User: The target is a leucine-rich repeat domain-containing protein from Eggerthia catenaformis.

Target sequence: MGTKAFTGESTIIGLRLADTITTVEENSFAENKNLKIFIAGKGLSELKNYSLYHSLELKEIYLNKDLRKIGAQSFVWCSSLEKVVIPGKTTDVHTAAFYNCSDMVNVYGVKGSSAEKAANYNKIPFREL

Starting antibody Fv, each chain numbered sequentially: VH: QVQLVQSGAEVKKPGASVKVSCKASGYTFTDSFISWVRQAPGQGLEWMGWINTSGGATSYNQKLQGRVTMTTDTSTSTAYMELRSLRSDDTAVYYCARGEGYDDTRLLYWGQGTLVTVSS VL: DIVMTQSPDSLAVSLGERATINCKSSQSLYRRTRGRNYLTWYQQKPGQPPKLLIYWASTRASGVPDRFSGSGSGTDFTLTISSLQAEDVAVYYCQSDYEPPLTFGQGTKLEIK

The predicted pose of the binder on its target:
Amino acid sequence: MGTKAFTGESTIIGLRLADTITTVEENSFAENKNLKIFIAGKGLSELKNYSLYHSLELKEIYLNKDLRKIGAQSFVWCSSLEKVVIPGKTTDVHTAAFYNCSDMVNVYGVKGSSAEKAANYNKIPFREL
Amino acid sequence: QVQLVQSGAEVKKPGASVKVSCKASGYTFTDSFISWVRQAPGQGLEWMGWINTSGGATSYNQKLQGRVTMTTDTSTSTAYMELRSLRSDDTAVYYCARGEGYDDTRLLYWGQGTLVTVSS
Amino acid sequence: DIVMTQSPDSLAVSLGERATINCKSSQSLYRRTRGRNYLTWYQQKPGQPPKLLIYWASTRASGVPDRFSGSGSGTDFTLTISSLQAEDVAVYYCQSDYEPPLTFGQGTKLEIK
Repeated sequence: MGTKAFTGESTIIGLRLADTITTVEENSFAENKNLKIFIAGKGLSELKNYSLYHSLELKEIYLNKDLRKIGAQSFVWCSSLEKVVIPGKTTDVHTAAFYNCSDMVNVYGVKGSSAEKAANYNKIPFREL
Repeated sequence: QVQLVQSGAEVKKPGASVKVSCKASGYTFTDSFISWVRQAPGQGLEWMGWINTSGGATSYNQKLQGRVTMTTDTSTSTAYMELRSLRSDDTAVYYCARGEGYDDTRLLYWGQGTLVTVSS
Repeated sequence: DIVMTQSPDSLAVSLGERATINCKSSQSLYRRTRGRNYLTWYQQKPGQPPKLLIYWASTRASGVPDRFSGSGSGTDFTLTISSLQAEDVAVYYCQSDYEPPLTFGQGTKLEIK
């Protein structure tokens, strides 16, 4: 998976998945050393376990409202992660999704959702969208 | 009880490859990481990498990246480590080891070790 | 990569006396969100694979005698054997399990004086 600039600026390294992609498989971004911003396409239904595993530069993740599932340790060892936006009220977020993630991360989501429960379980600040 | 049984000793020439197996029993194979650790004669322990047995995610020691491949065969509950382009300084005992579950980075259970000798 | 440095490289201690082994990491092994230090101690006797003694800096593994204890936090850690027994002759290793690579210290050889 390569990196993309969303603004045409060489200093912004981001990726928006094509709307036809439904699943981010385990270890899909292992070679992803320069990616700082990840944006789900409209068709994304599942982040599998370890899907964004060890993405050292990744700072911000924007997911879609129809995302069904975020697997265990999807963000493990994302050492720079600051922001994960989970707008789906019914997205099933595994309680271990944020295990050994950055101590800087904040989760943005819907009050009462699985995202809020997972954030609280992991002592991660939760902010209502 | 958890057991990790490794394949037997190997003698190889420089430039060859070696593939060491690690057969697991006494637990559900697909719920752990398998680490590989080597120890040259008279030297300390060196972590080589690991593989997640459920989805095959790997992380390799950068010093060995490009020469090492770790795989699993869930039908036989066996993990494999292949080291290519062998050099004389790859002579070592090679261990497999694991923790209690896929979120456990401790090396709680160890195989008996496999001596690989690389000599011209 | 996290570098793990042990001291001393070797020591000799009389039976029944206290042995102390130090381990220092190049960065903190503490995770605020888990409330744990990701530091593990192993014992290796001649001709045997390593055996896990202590994890999370201070928690003894099942079956490890009470004379073994771990302490420390952040970057500085200590393994203590309160009353050395003959069976404790081994090489001891610390290891970071904070994040890959899961690096080991160089080892400390413990002998009977």

All structures and binding changes here come from computational prediction, not from measurement.

The first design pairs heavy-chain F33H with light-chain R34G. Phe33 rests against the target's Tyr50, and Arg34 against its Tyr99. What happens?

Expert: Predicted affinity increases sharply, making this the incumbent. His33 stays against Tyr50, while Gly34 forms a backbone-to-backbone hydrogen bond with the target's Asn122. Glycine's flexibility may let CDR-L1 settle closer, though neither edit can be credited separately.

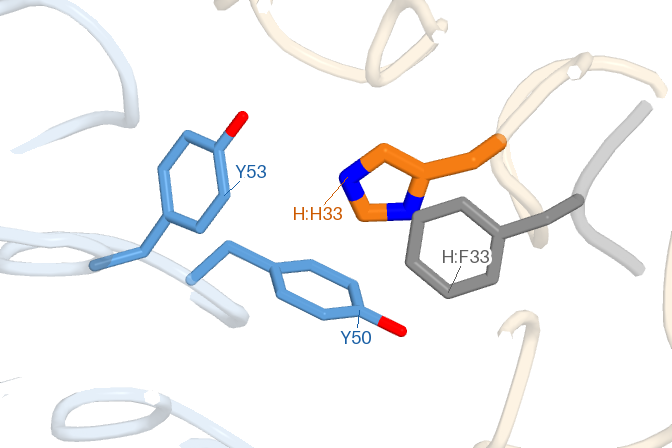
Heavy-chain F33H near target Tyr50 and Tyr53, with the old side chain gray, the new one orange and target residues blue. Only one of the repeated predictions is pictured each time, with dashes for its possible hydrogen bonds; the text follows the consensus of the predictions, so the two can differ.

User: What about heavy-chain N52M/S54R in CDR-H2? Asn52 lies against the target's Glu26, and Ser54 has no consistent contact.

Expert: The predicted effect is strongly negative, and the pair is dropped. The antibody cannot be placed reliably, so there are no new contacts to read. Either larger side chain might disturb the loop.

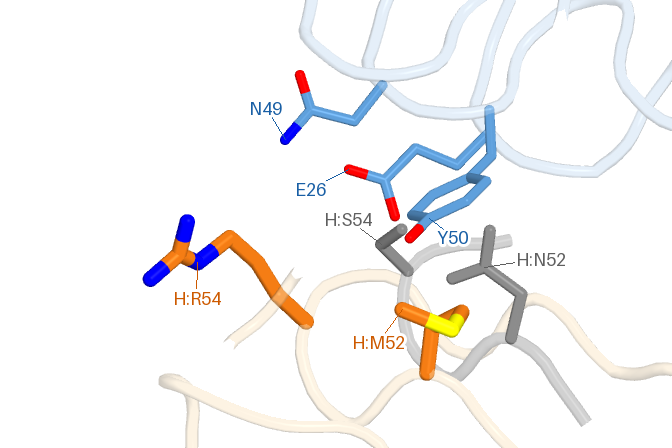
Heavy-chain N52M/S54R with target Glu26, Asn49 and Tyr50.

User: And heavy-chain S54R alone, replacing that same uninvolved serine?

Expert: It also underperforms badly in silico, again without a trustworthy binding mode. Arginine is enough to do the damage, so methionine's role remains unknown. The long, charged side chain may fit poorly here, despite the target's acidic Glu26 nearby.

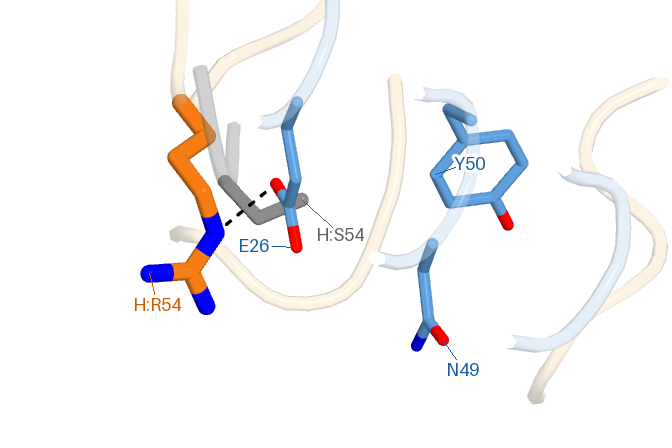
Heavy-chain S54R with target Glu26, Asn49 and Tyr50.

User: Light-chain Gly34 bonds through its backbone to the target's Asn122. How does G34L fare?

Expert: The modelled interface deteriorates severely, leaving no dependable placement, so glycine stays. Leucine may hinder the backbone's approach to Asn122. Bulk alone is an incomplete explanation, since the starting design accommodates arginine here, lying against Tyr99.

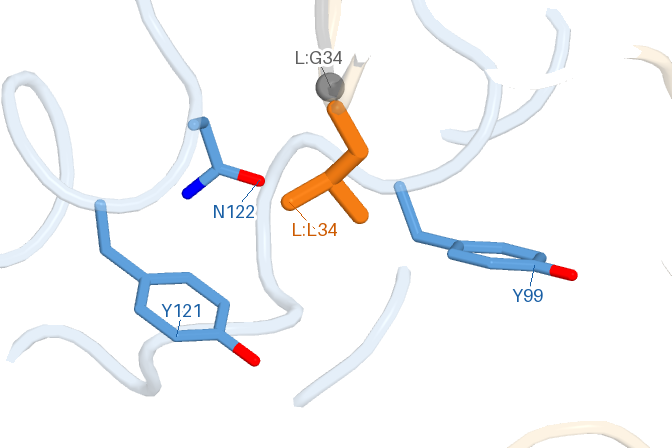
Light-chain G34L with target Tyr99, Tyr121 and Asn122.

User: Light-chain Arg36 only grazes the target's Tyr99 and Tyr121. What does R36T do?

Expert: Predicted affinity is essentially unchanged, and the incumbent stands. Thr36 makes no lasting contact, and heavy-chain Trp50 loses its hold on the target's Tyr53. Position 36 seems too peripheral to matter much.

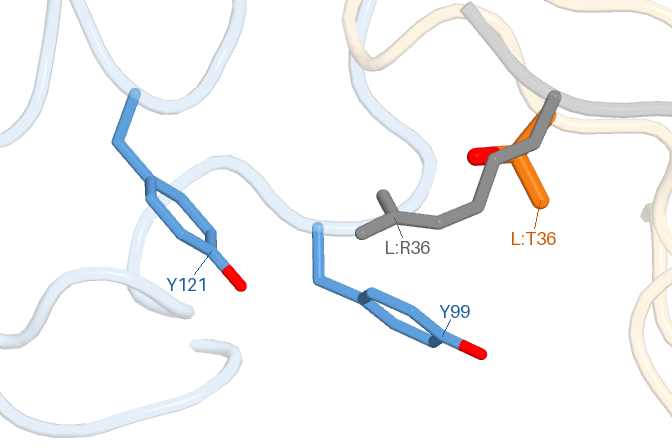
Light-chain R36T with target Tyr99 and Tyr121.

User: In CDR-L3, light-chain Leu102 packs against the target's Trp77. What about L102V?

Expert: This design outperforms the incumbent in silico and replaces it. Val102 no longer touches the target consistently, but the backbone of light-chain Asp97 gains a hydrogen bond to Trp77. The shorter side chain may let the loop sit better around that ring.

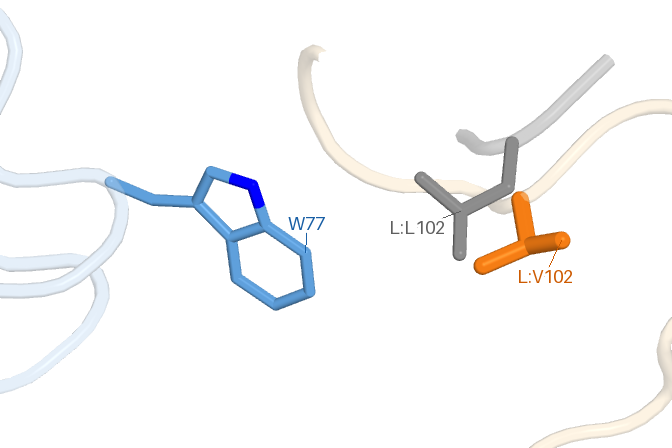
Light-chain L102V with target Trp77.

User: Next is light-chain W56F/Y98L. Trp56 both packs against and hydrogen-bonds to the target's Tyr99, while Tyr98's backbone bonds to its Trp77.

Expert: The predicted effect is negative, so neither edit is kept. Phe56 still meets Tyr99 but lacks tryptophan's ring NH and loses the hydrogen bond. Leu98 bonds through its backbone to the target's Trp77 and Asn100. The missing Tyr99 bond is a plausible cause, but either edit could be responsible.

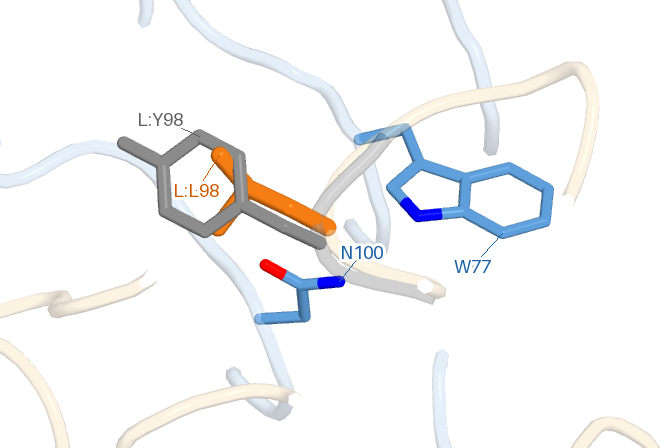
Light-chain Y98L with target Trp77 and Asn100.

User: What if light-chain Tyr98, with its backbone bond to Trp77, changes alone through Y98A?

Expert: Predicted affinity decreases steeply, and tyrosine stays. Ala98 makes the same backbone bonds as leucine, but light-chain Arg31 stops packing against the target's Asn100 and Cys101. A large side chain here may brace the neighbouring loops, even when the direct contact is through the backbone.

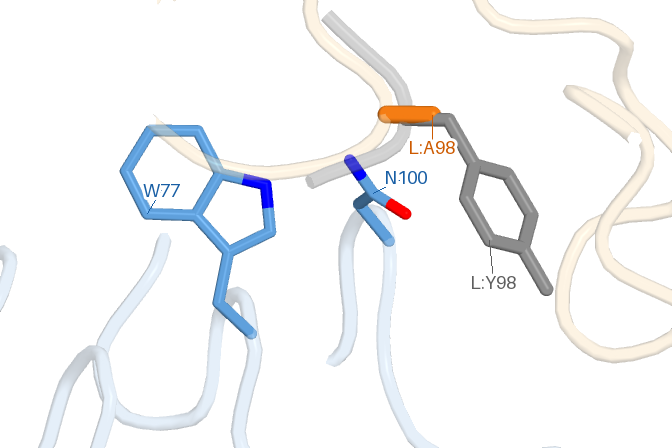
Light-chain Y98A with target Trp77 and Asn100.

User: Light-chain Glu99 just brushes the target's Trp77. How does E99D compare?

Expert: It underperforms by a wide margin in silico and is discarded. Asp99 packs against Trp77 and hydrogen-bonds to the target's Ser79, but the antibody shifts, taking heavy-chain His33 away from target Glu26 and Tyr50. The shorter acid may gain its local contacts at the expense of the overall fit.

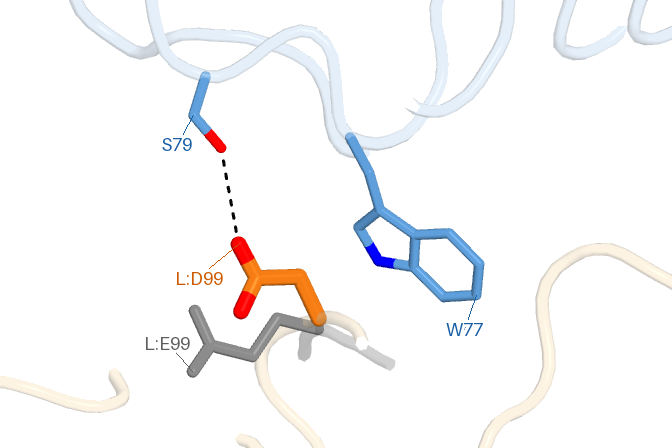
Light-chain E99D with target Trp77 and Ser79.

User: In CDR-H3, heavy-chain Asp104 packs against the target's Tyr50 and makes side-chain and backbone hydrogen bonds to it. What about D104I?

Expert: The modelled interface improves greatly, and this becomes the incumbent. Ile104 gives up those bonds and nestles against the target's Tyr50, Tyr53 and Trp77. This aromatic patch probably suits a hydrophobic side chain better than a charge that is costly to bury. Heavy-chain Asn52 and Arg106 also gain hydrogen bonds, to target Asn27 and Tyr99 respectively.

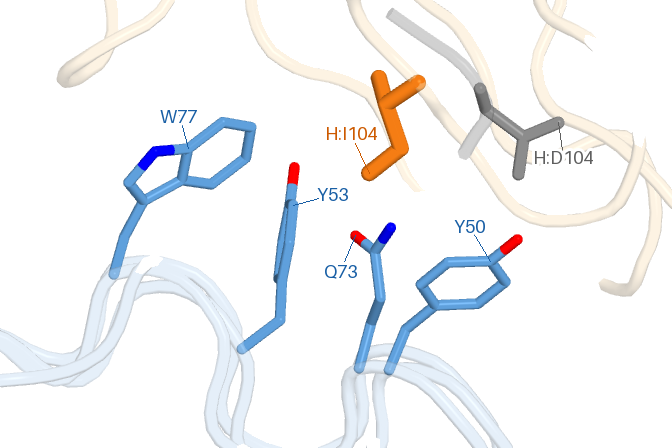
Heavy-chain D104I with target Tyr50, Tyr53, Gln73 and Trp77.

User: Its neighbour, heavy-chain Thr105, sits against the target's Trp77. What does T105I bring?

Expert: A decrease in predicted affinity, so threonine stays. Ile105 still touches Trp77, but heavy-chain Trp50 and Ile104 both lose contact with it, and heavy-chain Tyr102 loses its hydrogen bond to the target's His94. The extra bulk seems to displace useful neighbours.

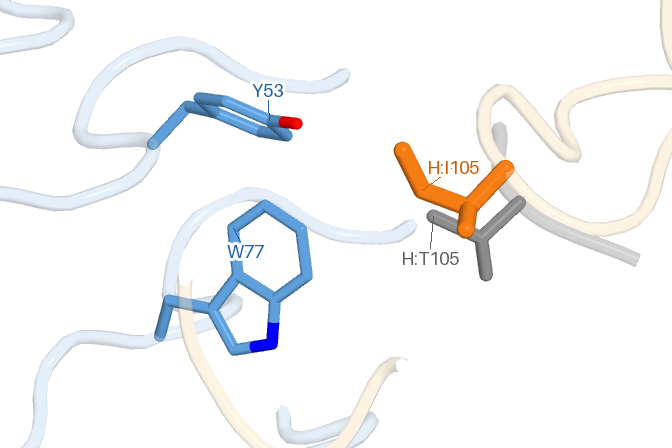
Heavy-chain T105I with target Tyr53 and Trp77.

User: Heavy-chain Tyr102 packs against the target's Ala72 and His94, hydrogen-bonds to His94, and bonds through its backbone to Tyr50. How about Y102M?

Expert: The predicted effect is heavily negative, and the incumbent holds. Met102 keeps the backbone bond but lies against the target's Asn49, abandoning Ala72 and His94. Heavy-chain Ile104 also leaves the target's Tyr53. Tyrosine's rigid ring probably anchors CDR-H3 as flexible methionine cannot.

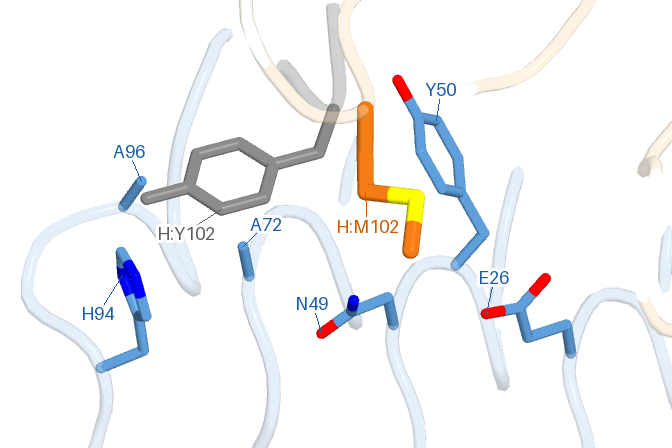
Heavy-chain Y102M with target Glu26, Asn49, Tyr50, Ala72, His94 and Ala96.

User: Heavy-chain Ser54 now skims the target's Lys4 and Glu26. What happens with S54N?

Expert: The predicted effect is neutral, so serine remains. Asn54 packs against Glu26 and hydrogen-bonds to it, while heavy-chain Tyr102 loses its His94 bond. A compact polar residue appears to fit where arginine does not, but adds no clear benefit.

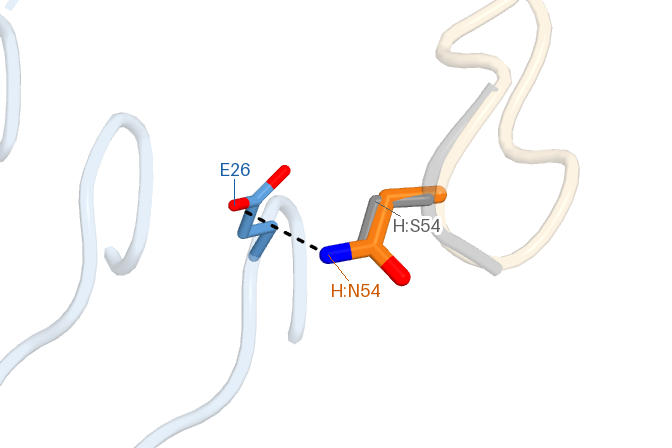
Heavy-chain S54N with target Glu26.

User: Heavy-chain Asn52 hydrogen-bonds to the target's Glu26 and Asn27. And N52H?

Expert: It performs on a par with the incumbent in silico and is not adopted. His52 trades those bonds for packing against target Glu26 and Tyr50, perhaps an even exchange. Heavy-chain Tyr102 again loses its His94 bond, suggesting that its ring matters more than that bond.

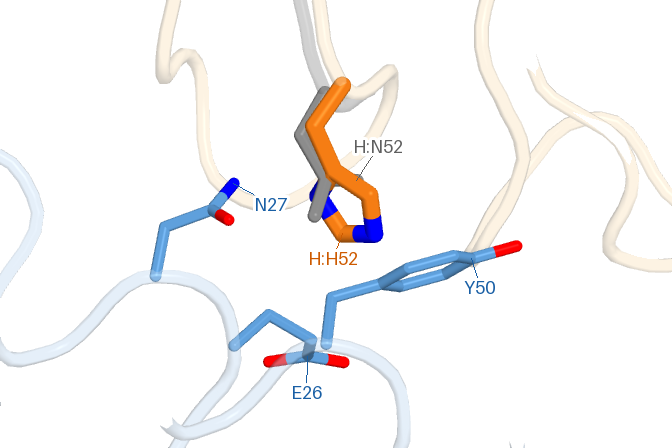
Heavy-chain N52H with target Glu26, Asn27 and Tyr50.

User: Heavy-chain Asp103 makes only glancing contact with the target's Tyr50, Gln73 and Tyr99. What about D103N?

Expert: The modelled interface deteriorates, so aspartate stays. Asn103 gains a hydrogen bond to Tyr99 and heavy-chain Tyr102 loses its bond to His94, but that loss also occurs in neutral designs. The contacts leave this result unexplained, although the negative charge may matter.

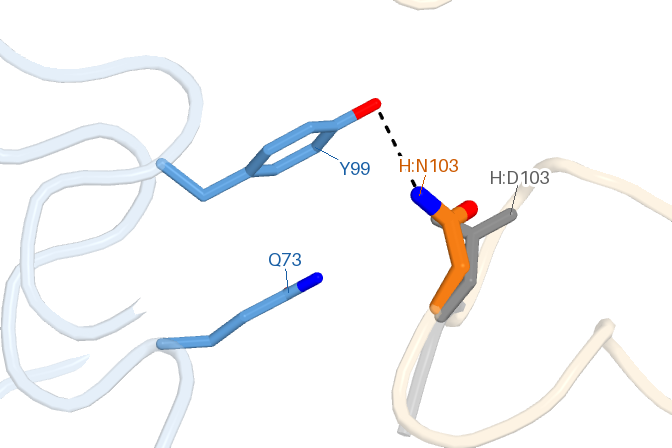
Heavy-chain D103N with target Gln73 and Tyr99.

User: Which design is best overall, and what does this target want?

Expert: The best carries heavy-chain F33H/D104I and light-chain R34G/L102V. It far outperforms the start in silico, with a confidently predicted interface.

Final sequence: VH: QVQLVQSGAEVKKPGASVKVSCKASGYTFTDSHISWVRQAPGQGLEWMGWINTSGGATSYNQKLQGRVTMTTDTSTSTAYMELRSLRSDDTAVYYCARGEGYDITRLLYWGQGTLVTVSS VL: DIVMTQSPDSLAVSLGERATINCKSSQSLYRRTGGRNYLTWYQQKPGQPPKLLIYWASTRASGVPDRFSGSGSGTDFTLTISSLQAEDVAVYYCQSDYEPPVTFGQGTKLEIK

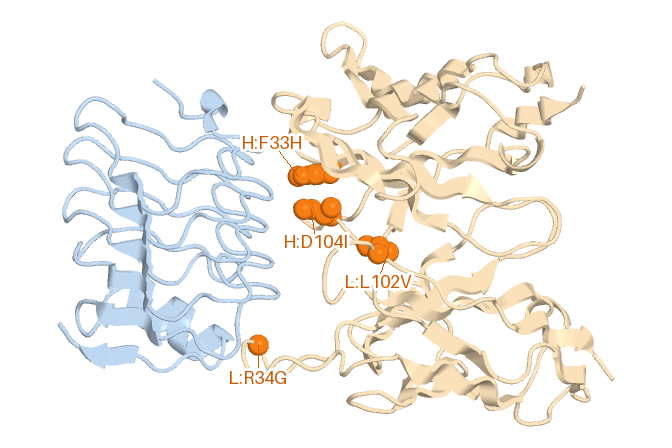
The final complex, with the target pale blue, the binder pale orange and side chains that differ from the start as orange spheres.

The predictions favor hydrophobic packing on the target's Tyr50, Tyr53 and Trp77, with isoleucine at heavy-chain 104, supported by heavy-chain His33, Trp50 and a modestly sized Thr105. Heavy-chain 102 is best left as tyrosine, reaching target Ala72 and His94. In the light chain, they favor the smaller valine at 102 and a large ring at 98.

The target's stretch from Tyr99 to Asp103 is held by hydrogen bonds and packing from light-chain Arg31, Arg32, Thr33, Tyr38 and Trp56, while light-chain Gly34 meets the backbone of target Asn122. Heavy-chain 52 accepts asparagine or histidine, heavy-chain 54 a compact polar residue, and light-chain 36 arginine or threonine.

The predictions argue against arginine at heavy-chain 54, leucine at light-chain 34, extra bulk at heavy-chain 105, shortening light-chain Glu99 and neutralizing heavy-chain Asp103. They favor preserving the fit around the target's aromatic residues over simply adding hydrogen bonds.